A leucine sits in a loop of the target, a KTSC domain-containing protein from Enterobacterales, offering a hydrophobic side chain just past an aspartate, a lysine and a phenylalanine. The binder facing it is a nanobody of 120 residues.

The target sequence is: MQRQQVSSSRIDSIGYDPQTHTLEIAFHNKDIYQYVGVPESIYKKFISDSVVSKGRFFDGVIKDKFLCRKNK

The starting nanobody is: EVQLVESGGGLVQPGGSLRLSCAASGFTIKRNTMSWVRQAPGKGLEWIGRINKYGSTWYNPSLKSLVTISRDNSKNTLYLQMNSLRAEDTATYYCATKLRGHDGKIRTYWGQGTTVTVSS

In silico complex, binder last:
């Protein structure tokens, strides 16, 4: 999955596959997580300019709201 | 201990049907949202759908016509009915859930998966 770089103290890059509804987040500590069943509208909001803090959006909208699995 | 154990996978011909089971232990499925997810060889995770504690279901729109999620709360078992199977449905199928632990943290629990192969 291709990811785009973002400006964030915690998040390095964010990617999304609209066919599988899978969101992928790489963190600066090199952890990579996949979040499953994420609507494309949430992804589009996440990467938009209206979201100033990617970390706060993640904590409030993504974290604990979707099934997740750490990539190896 | 929380466990999820999928079963019912195997070889099936194109056009065929298959029902997968997910036996849960260490928690009650009746009070929790239960989900099905699959992973085709060399591909990422793909969400199939979920069933909530009230029995309401939601599906990945691209799979909605092919799958039905159900449960038997008395057997603490989740089911996935798959119909009109094609080669692209070849994957490992997982059940999963989110549970809050005693420490207040929410974690995702995954089964080991059951493999479905669609081949003539």
């Amino acid at each position: 999955m291709q990811r785009q770089q973002v400006s964030s103290s915690r998040i390095d890059s964010i990617g999304y596959d609209p066919q599988t509804h899978t969101l992928e987040i790489a963190f600066h500590n090199k952890d990579i997580y996949q979040y499953v069943g994420v609507p494309e509208s949430i992804y589009k909001k996440f990467i938009s300019d209206s979201v100033v803090s990617k970390g706060r959006f993640f904590d409030g909208v993504i974290k604990d709201k979707f099934l997740c699995r750490k990539n190896k | 201990e929380v466990q999820l154990v999928e079963s019912g996978g195997g070889l099936v011909q194109p056009g065929g049907s298959l029902r997968l089971s997910c036996a849960a232990s260490g928690f009650t499925i009746k009070r929790n949202t239960m989900s099905w997810v699959r992973q085709a060889p060399g591909k990422g995770l793909e969400w199939i759908g979920r069933i909530n504690k009230y029995g309401s279901t939601w599906y990945n729109p691209s799979l909605k016509s092919l799958v039905t999620i159900s449960r038997d709360n008395s057997k603490n078992t989740l089911y996935l009915q798959m119909n009109s199977l094609r080669a692209e449905d070849t994957a490992t199928y997982y059940c999963a859930t989110k549970l809050r632990g005693h420490d207040g943290k929410i974690r995702t629990y995954w089964g080991q998966g059951t493999t479905v192969t669609v081949s003539s």

All structures and outcomes here are computed rather than measured, so read every effect on binding as a prediction. Residues are numbered sequentially along each chain, not by an antibody scheme.

At the start, the binder's third hypervariable loop, CDR3, meets that leucine, Leu67, and its neighbors from Asp64 to Cys68. The binder's framework covers target Thr20 to Thr22, Val36, Gly37 and Arg69. Each candidate is made from, and compared with, the best design so far, called the parent.

The Lys98Met variant is predicted to interact more strongly than the starting design. In CDR3, Lys98 rests against target Lys65 and hydrogen-bonds to the backbone of Asp64 and Lys65. Methionine gives up those bonds but lies along Asp64, Lys65, Phe66 and Leu67. Elsewhere, binder Ser62 gains a hydrogen bond to the backbone of target Gln19, while binder Thr108 loses its bond to target Cys68. A flexible, uncharged side chain probably suits this partly hydrophobic loop better than a charged one. This candidate becomes the parent.

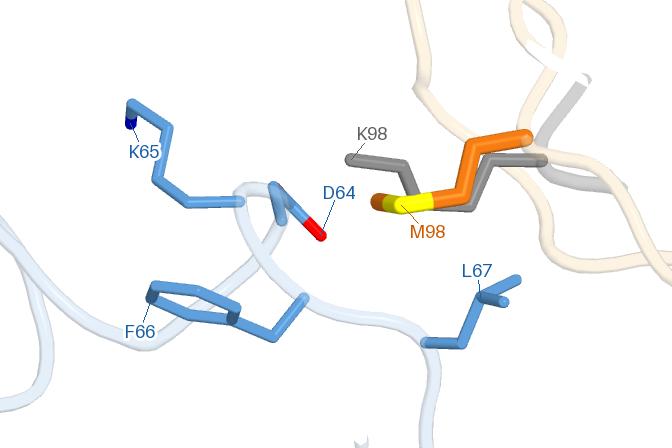
Lys98Met is shown with the old side chain in gray, the new one in orange, and target Asp64, Lys65, Phe66 and Leu67 in blue. In every panel, a dashed line is a polar contact in that particular model; the description keeps to bonds found in a majority of the models.

Introducing Ser35Phe lowers the binder's predicted affinity. Ser35, in CDR1, only grazes target Leu67, whereas phenylalanine packs against it. However, binder Trp47 loses its backbone hydrogen bond with target Thr20 and its contact with His21, and binder Asn60 loses its bond to the backbone of target Gln19. The ring may shift the target enough to loosen the framework's hold, so that a local gain costs more elsewhere. Serine stays.

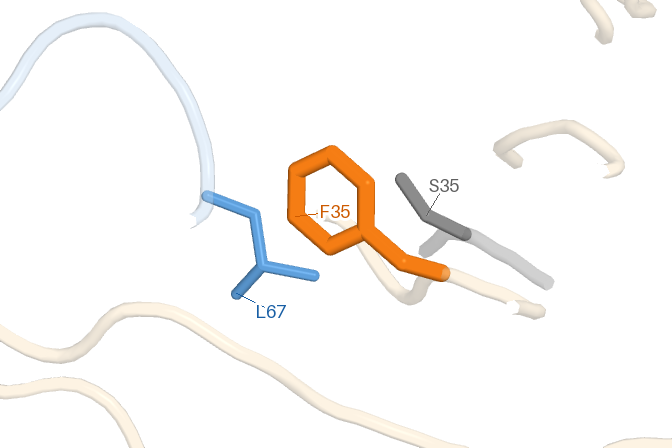
Ser35Phe is shown beside target Leu67.

For Thr28Leu, predicted binding is about the same as the parent's. Neither side chain at this CDR1 position makes a lasting contact with the target, so the added hydrophobic surface presumably has nothing to bury itself against. The mutation is not kept.

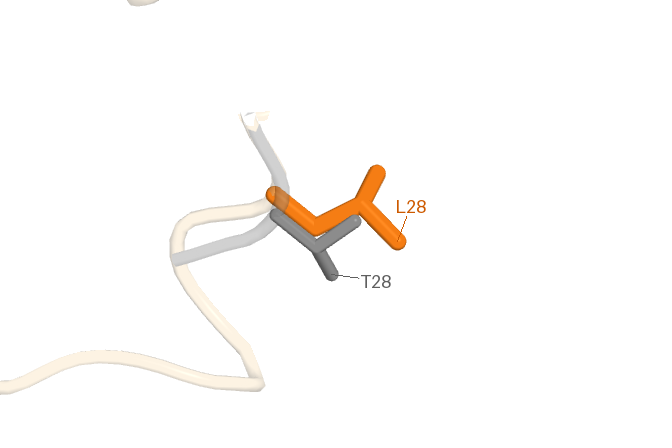
Thr28Leu is shown with no target residue near enough to draw.

The Ile106Ala variant roughly keeps the parent's modeled binding strength. At this CDR3 position, alanine still touches target Asp64 as isoleucine does, although binder Met98 loses contact with target Lys65. The extra carbons of isoleucine therefore seem to contribute little. The parent is unchanged.

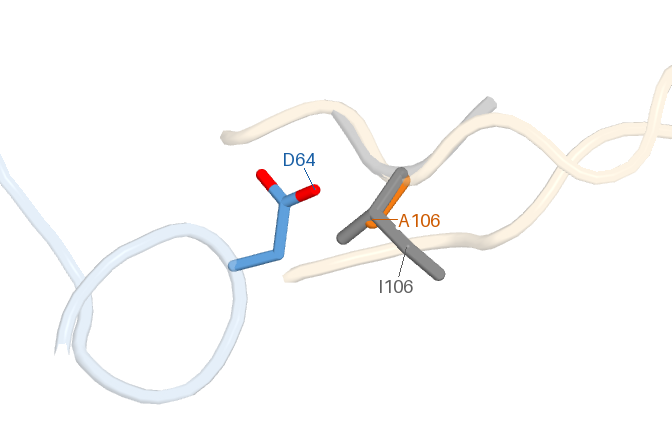
Ile106Ala is shown beside target Asp64.

Introducing Met98Trp sharply reduces predicted affinity. Where methionine follows the target loop from Asp64 to Leu67, tryptophan contacts only Asp64, and binder Trp47 also parts from target His21. The broad, rigid indole probably cannot settle where a slender chain can, a reminder that a larger hydrophobic residue need not make more contact. Met98 stays.

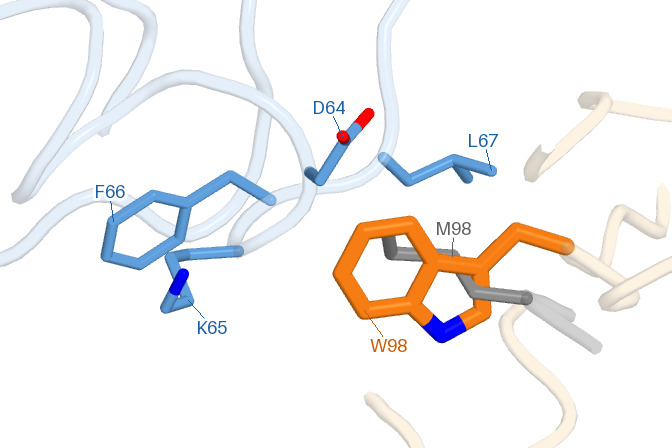
Met98Trp is shown with target Asp64, Lys65, Phe66 and Leu67.

With Thr97Trp, the prediction is much weaker binding than the parent's. Both residues at this CDR3 position merely brush target Leu67, so the added bulk buys no packing. Meanwhile, binder Trp47 loses its hold on target Thr20 and His21, and binder Asn60 its bond to target Gln19. These are the same losses seen with Ser35Phe, and they suggest that the mutation acts indirectly, perhaps by altering the base of CDR3. It is set aside.

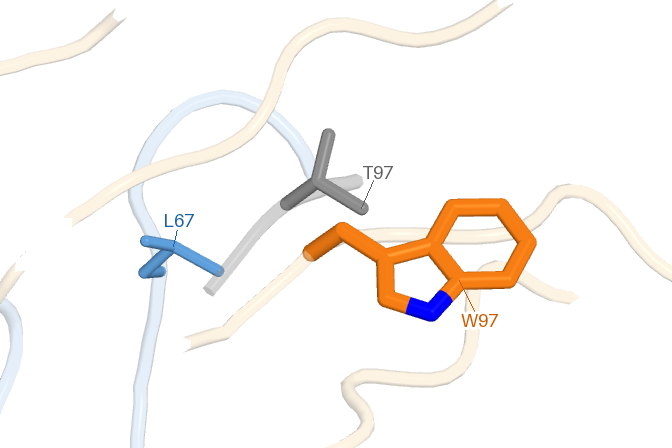
Thr97Trp is shown beside target Leu67.

The modeled interaction of the Met98Glu variant is far weaker than the parent's. Glutamate retains contact with target Leu67 but not with Asp64, Lys65 or Phe66, and the bond from binder Ser62 to target Gln19 disappears. Glutamate is close to methionine in size, which points to charge as the likely problem: a carboxylate is costly to remove from water and may be repelled by target Asp64. The parent keeps its methionine.

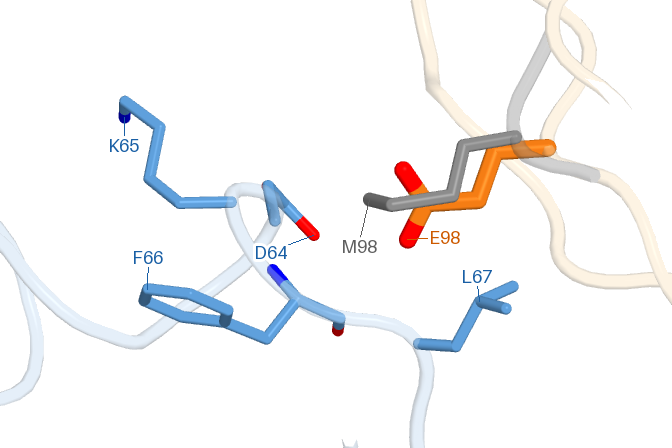
Met98Glu is shown with target Asp64, Lys65, Phe66 and Leu67.

Putting Thr97Glu into the binder decreases its computed affinity. Glutamate, like threonine, hardly reaches target Leu67. Binder Thr108 regains its hydrogen bond to the backbone of target Cys68, but the links from binder Trp47 and Asn60 to target Gln19, Thr20 and His21 are lost again. Since two very different replacements disturb the same distant contacts, threonine may help the binder hold its shape. It is retained.

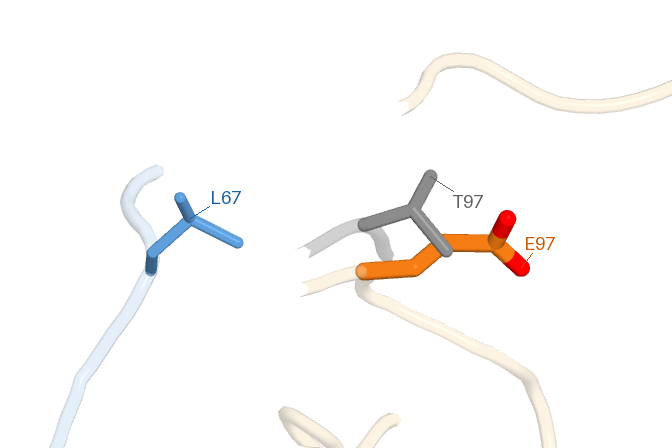
Thr97Glu is shown beside target Leu67.

For Thr108Ala, predicted binding improves on the parent's. In the parent, this CDR3 threonine lies only lightly against target Leu67 and Cys68, and alanine does the same. The difference appears nearby, where binder Trp110 now packs against Leu67. Trimming a polar, branched side chain that no longer bonds to the target may let the tryptophan and leucine draw together. The new parent carries Lys98Met+Thr108Ala.

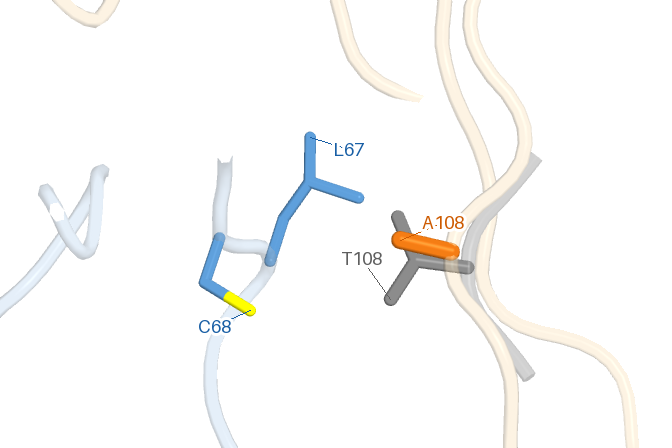
Thr108Ala is shown with target Leu67 and Cys68.

The Met98Leu variant is expected to bind about as strongly as this parent. Leucine contacts target Lys65, Phe66 and Leu67 but falls short of Asp64, and binder Trp110 loses its packing against Leu67. These losses carry no clear penalty, perhaps because another medium-sized aliphatic chain covers the hydrophobic end of the loop well enough. With no gain, methionine remains.

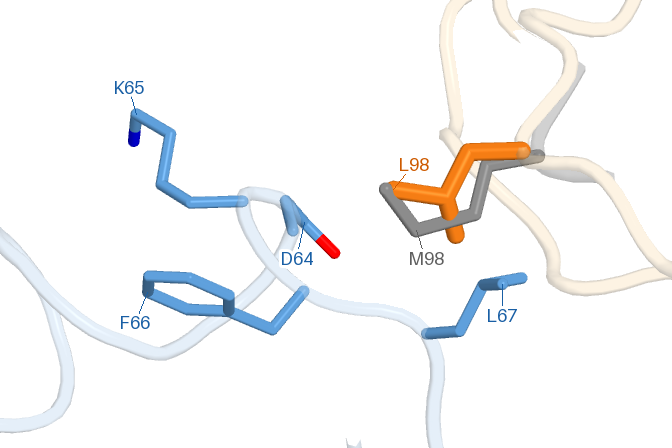
Met98Leu is shown with target Asp64, Lys65, Phe66 and Leu67.

Introducing Ser56Asn leaves predicted affinity essentially unchanged. This exchanges one small polar residue for another in CDR2, and neither engages the target consistently. The parent keeps serine.

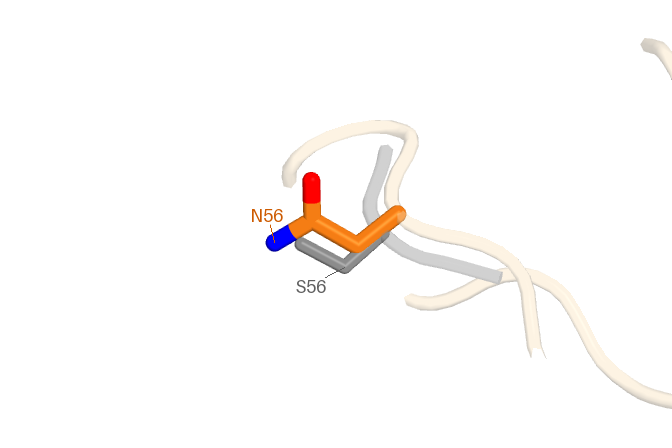
Ser56Asn is shown with no target residue close enough to include.

With Ala96Phe, computed binding falls far below the parent's. Ala96, at the base of CDR3, sits directly against target Leu67. The phenylalanine variant yields no reliable arrangement of the complex, so its contacts cannot be interpreted. A reasonable inference is that the ring needs far more room than the methyl group it replaces can offer. The mutation is dropped.

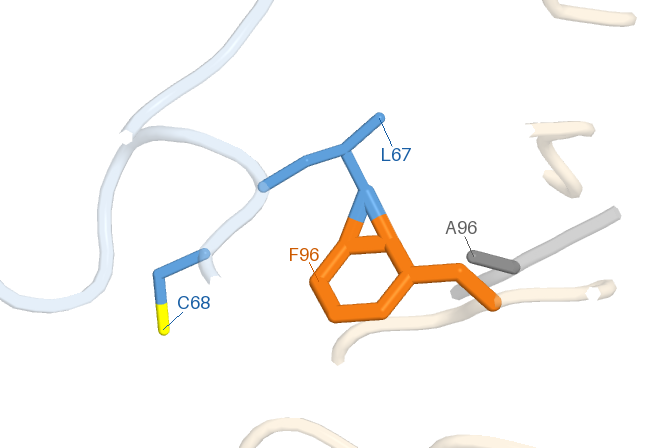
Ala96Phe is shown with target Leu67 and Cys68.

The Lys30Ser variant holds about the same predicted strength as the parent. Neither residue at this CDR1 position stays in contact with the target, and removing the positive charge appears to matter little. Lysine is retained.

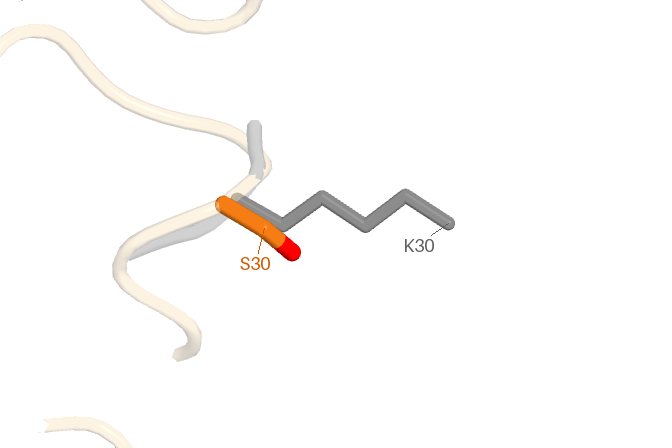
Lys30Ser is shown with no target residue within drawing distance.

Introducing Ala96Gly increases predicted affinity. Without the methyl group, this position only skims target Leu67, yet the framework gains contacts: binder Gln39 hydrogen-bonds to target Arg69, and binder Leu45 packs against target Gln34. Even alanine may act as a small spacer here, and removing its side chain probably lets the framework sit closer to the target's strands. The parent now carries Ala96Gly+Lys98Met+Thr108Ala.

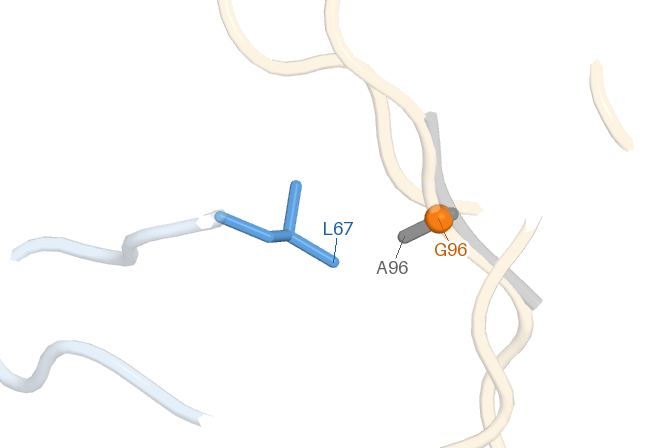
Ala96Gly is shown beside target Leu67.

For Tyr109Met, the prediction is binding on a par with the parent's. The CDR3 tyrosine makes only glancing contact with target Leu67, and methionine makes none that persists. That marginal touch seems dispensable, but the mutation brings no advantage and is not carried forward.

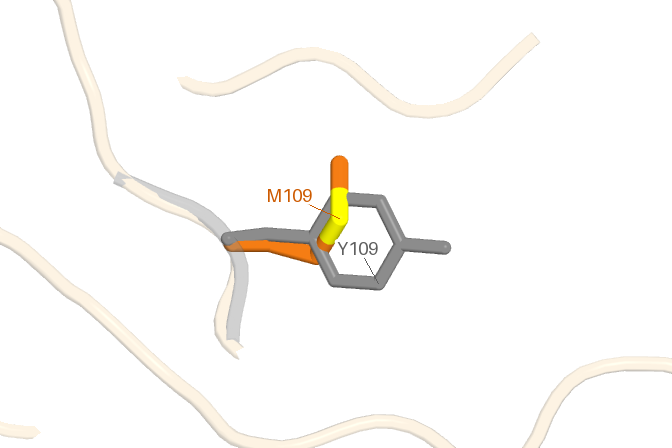
Tyr109Met is shown with no target residue near enough to appear.

The Met98Ile variant roughly matches the parent in modeled strength. Isoleucine keeps contact with target Lys65 and Leu67 while giving up Asp64 and Phe66, and binder Ser62 loses its bond to target Gln19. Taken with the other replacements here, this suggests that an uncharged aliphatic chain reaching Leu67 matters more than covering the whole loop. Methionine stays in the parent.

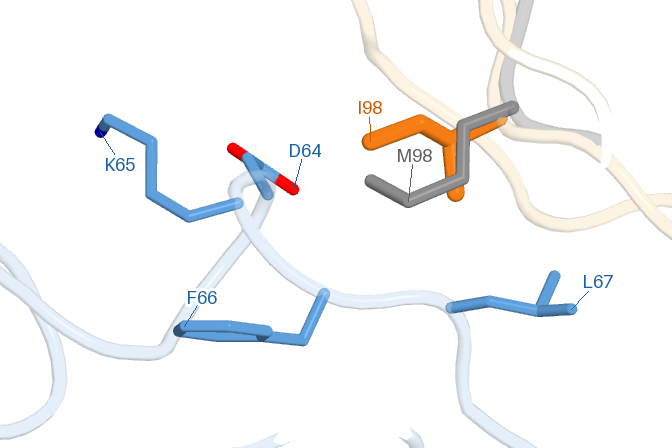
Met98Ile is shown with target Asp64, Lys65, Phe66 and Leu67.

Introducing Gly96Ser greatly decreases predicted affinity. Serine restores packing against target Leu67, but binder Gln39 loses its bond to target Arg69 and binder Leu45 its packing against target Gln34, undoing the gains that came with glycine. This fits the idea that a side chain here props the surfaces apart. Placing a hydroxyl against a leucine may add to the cost. Glycine is kept.

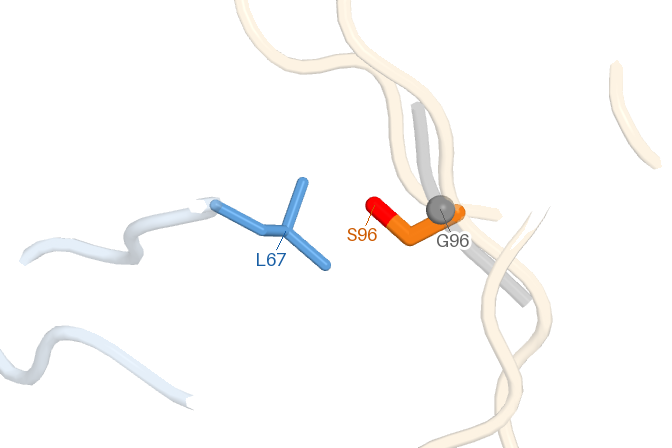
Gly96Ser is shown beside target Leu67.

The best design overall is Ala96Gly+Lys98Met+Thr108Ala, which is predicted to bind far better than the start and has a confidently modeled interface.

Its sequence is: EVQLVESGGGLVQPGGSLRLSCAASGFTIKRNTMSWVRQAPGKGLEWIGRINKYGSTWYNPSLKSLVTISRDNSKNTLYLQMNSLRAEDTATYYCGTMLRGHDGKIRAYWGQGTTVTVSS

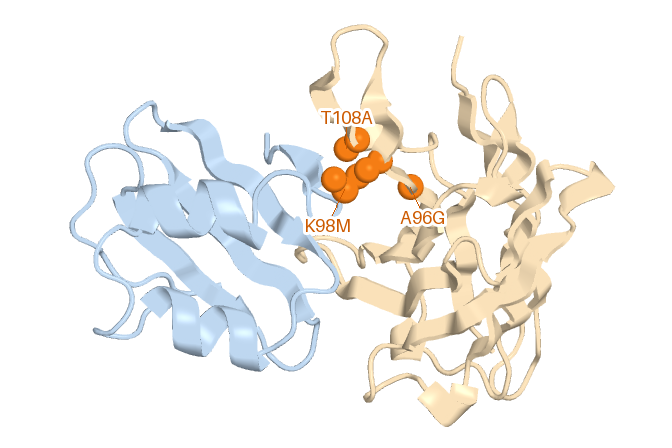
The whole final complex is shown with the target in pale blue, the binder in pale orange, and the side chains that differ from the start as orange spheres.

Against this target, the predictions favor a binder that fits closely around Leu67 while keeping its framework seated. On one side, binder Glu46, Trp47, Asn60, Pro61 and Ser62 engage target Gln19 to His21, with a backbone hydrogen bond between Trp47 and Thr20. Hydrophobic binder residues Val37, Leu45 and Trp47 cover target Val36, and the Leu45 backbone bonds to target Thr22 and Gln34. Binder Gln39, Leu45, Tyr94 and Trp110 meet target Arg69, with Trp110 also lying against Leu67 and bonding to the Cys68 backbone. None of these framework positions is varied here, so the case for preserving them rests on their modeled contacts.

In CDR3, the predictions favor glycine at 96, threonine at 97, alanine at 108, and a medium-sized aliphatic side chain at 98, where methionine, leucine and isoleucine perform similarly. The mutations tried at binder positions 28, 30, 56, 106 and 109 make little predicted difference. The choices to avoid are a charge or a large ring at 98, added bulk or a hydroxyl at 96, and phenylalanine at 35 or tryptophan or glutamate at 97. In these models, extra contact with target Leu67 is not worth having when it costs the framework its grip.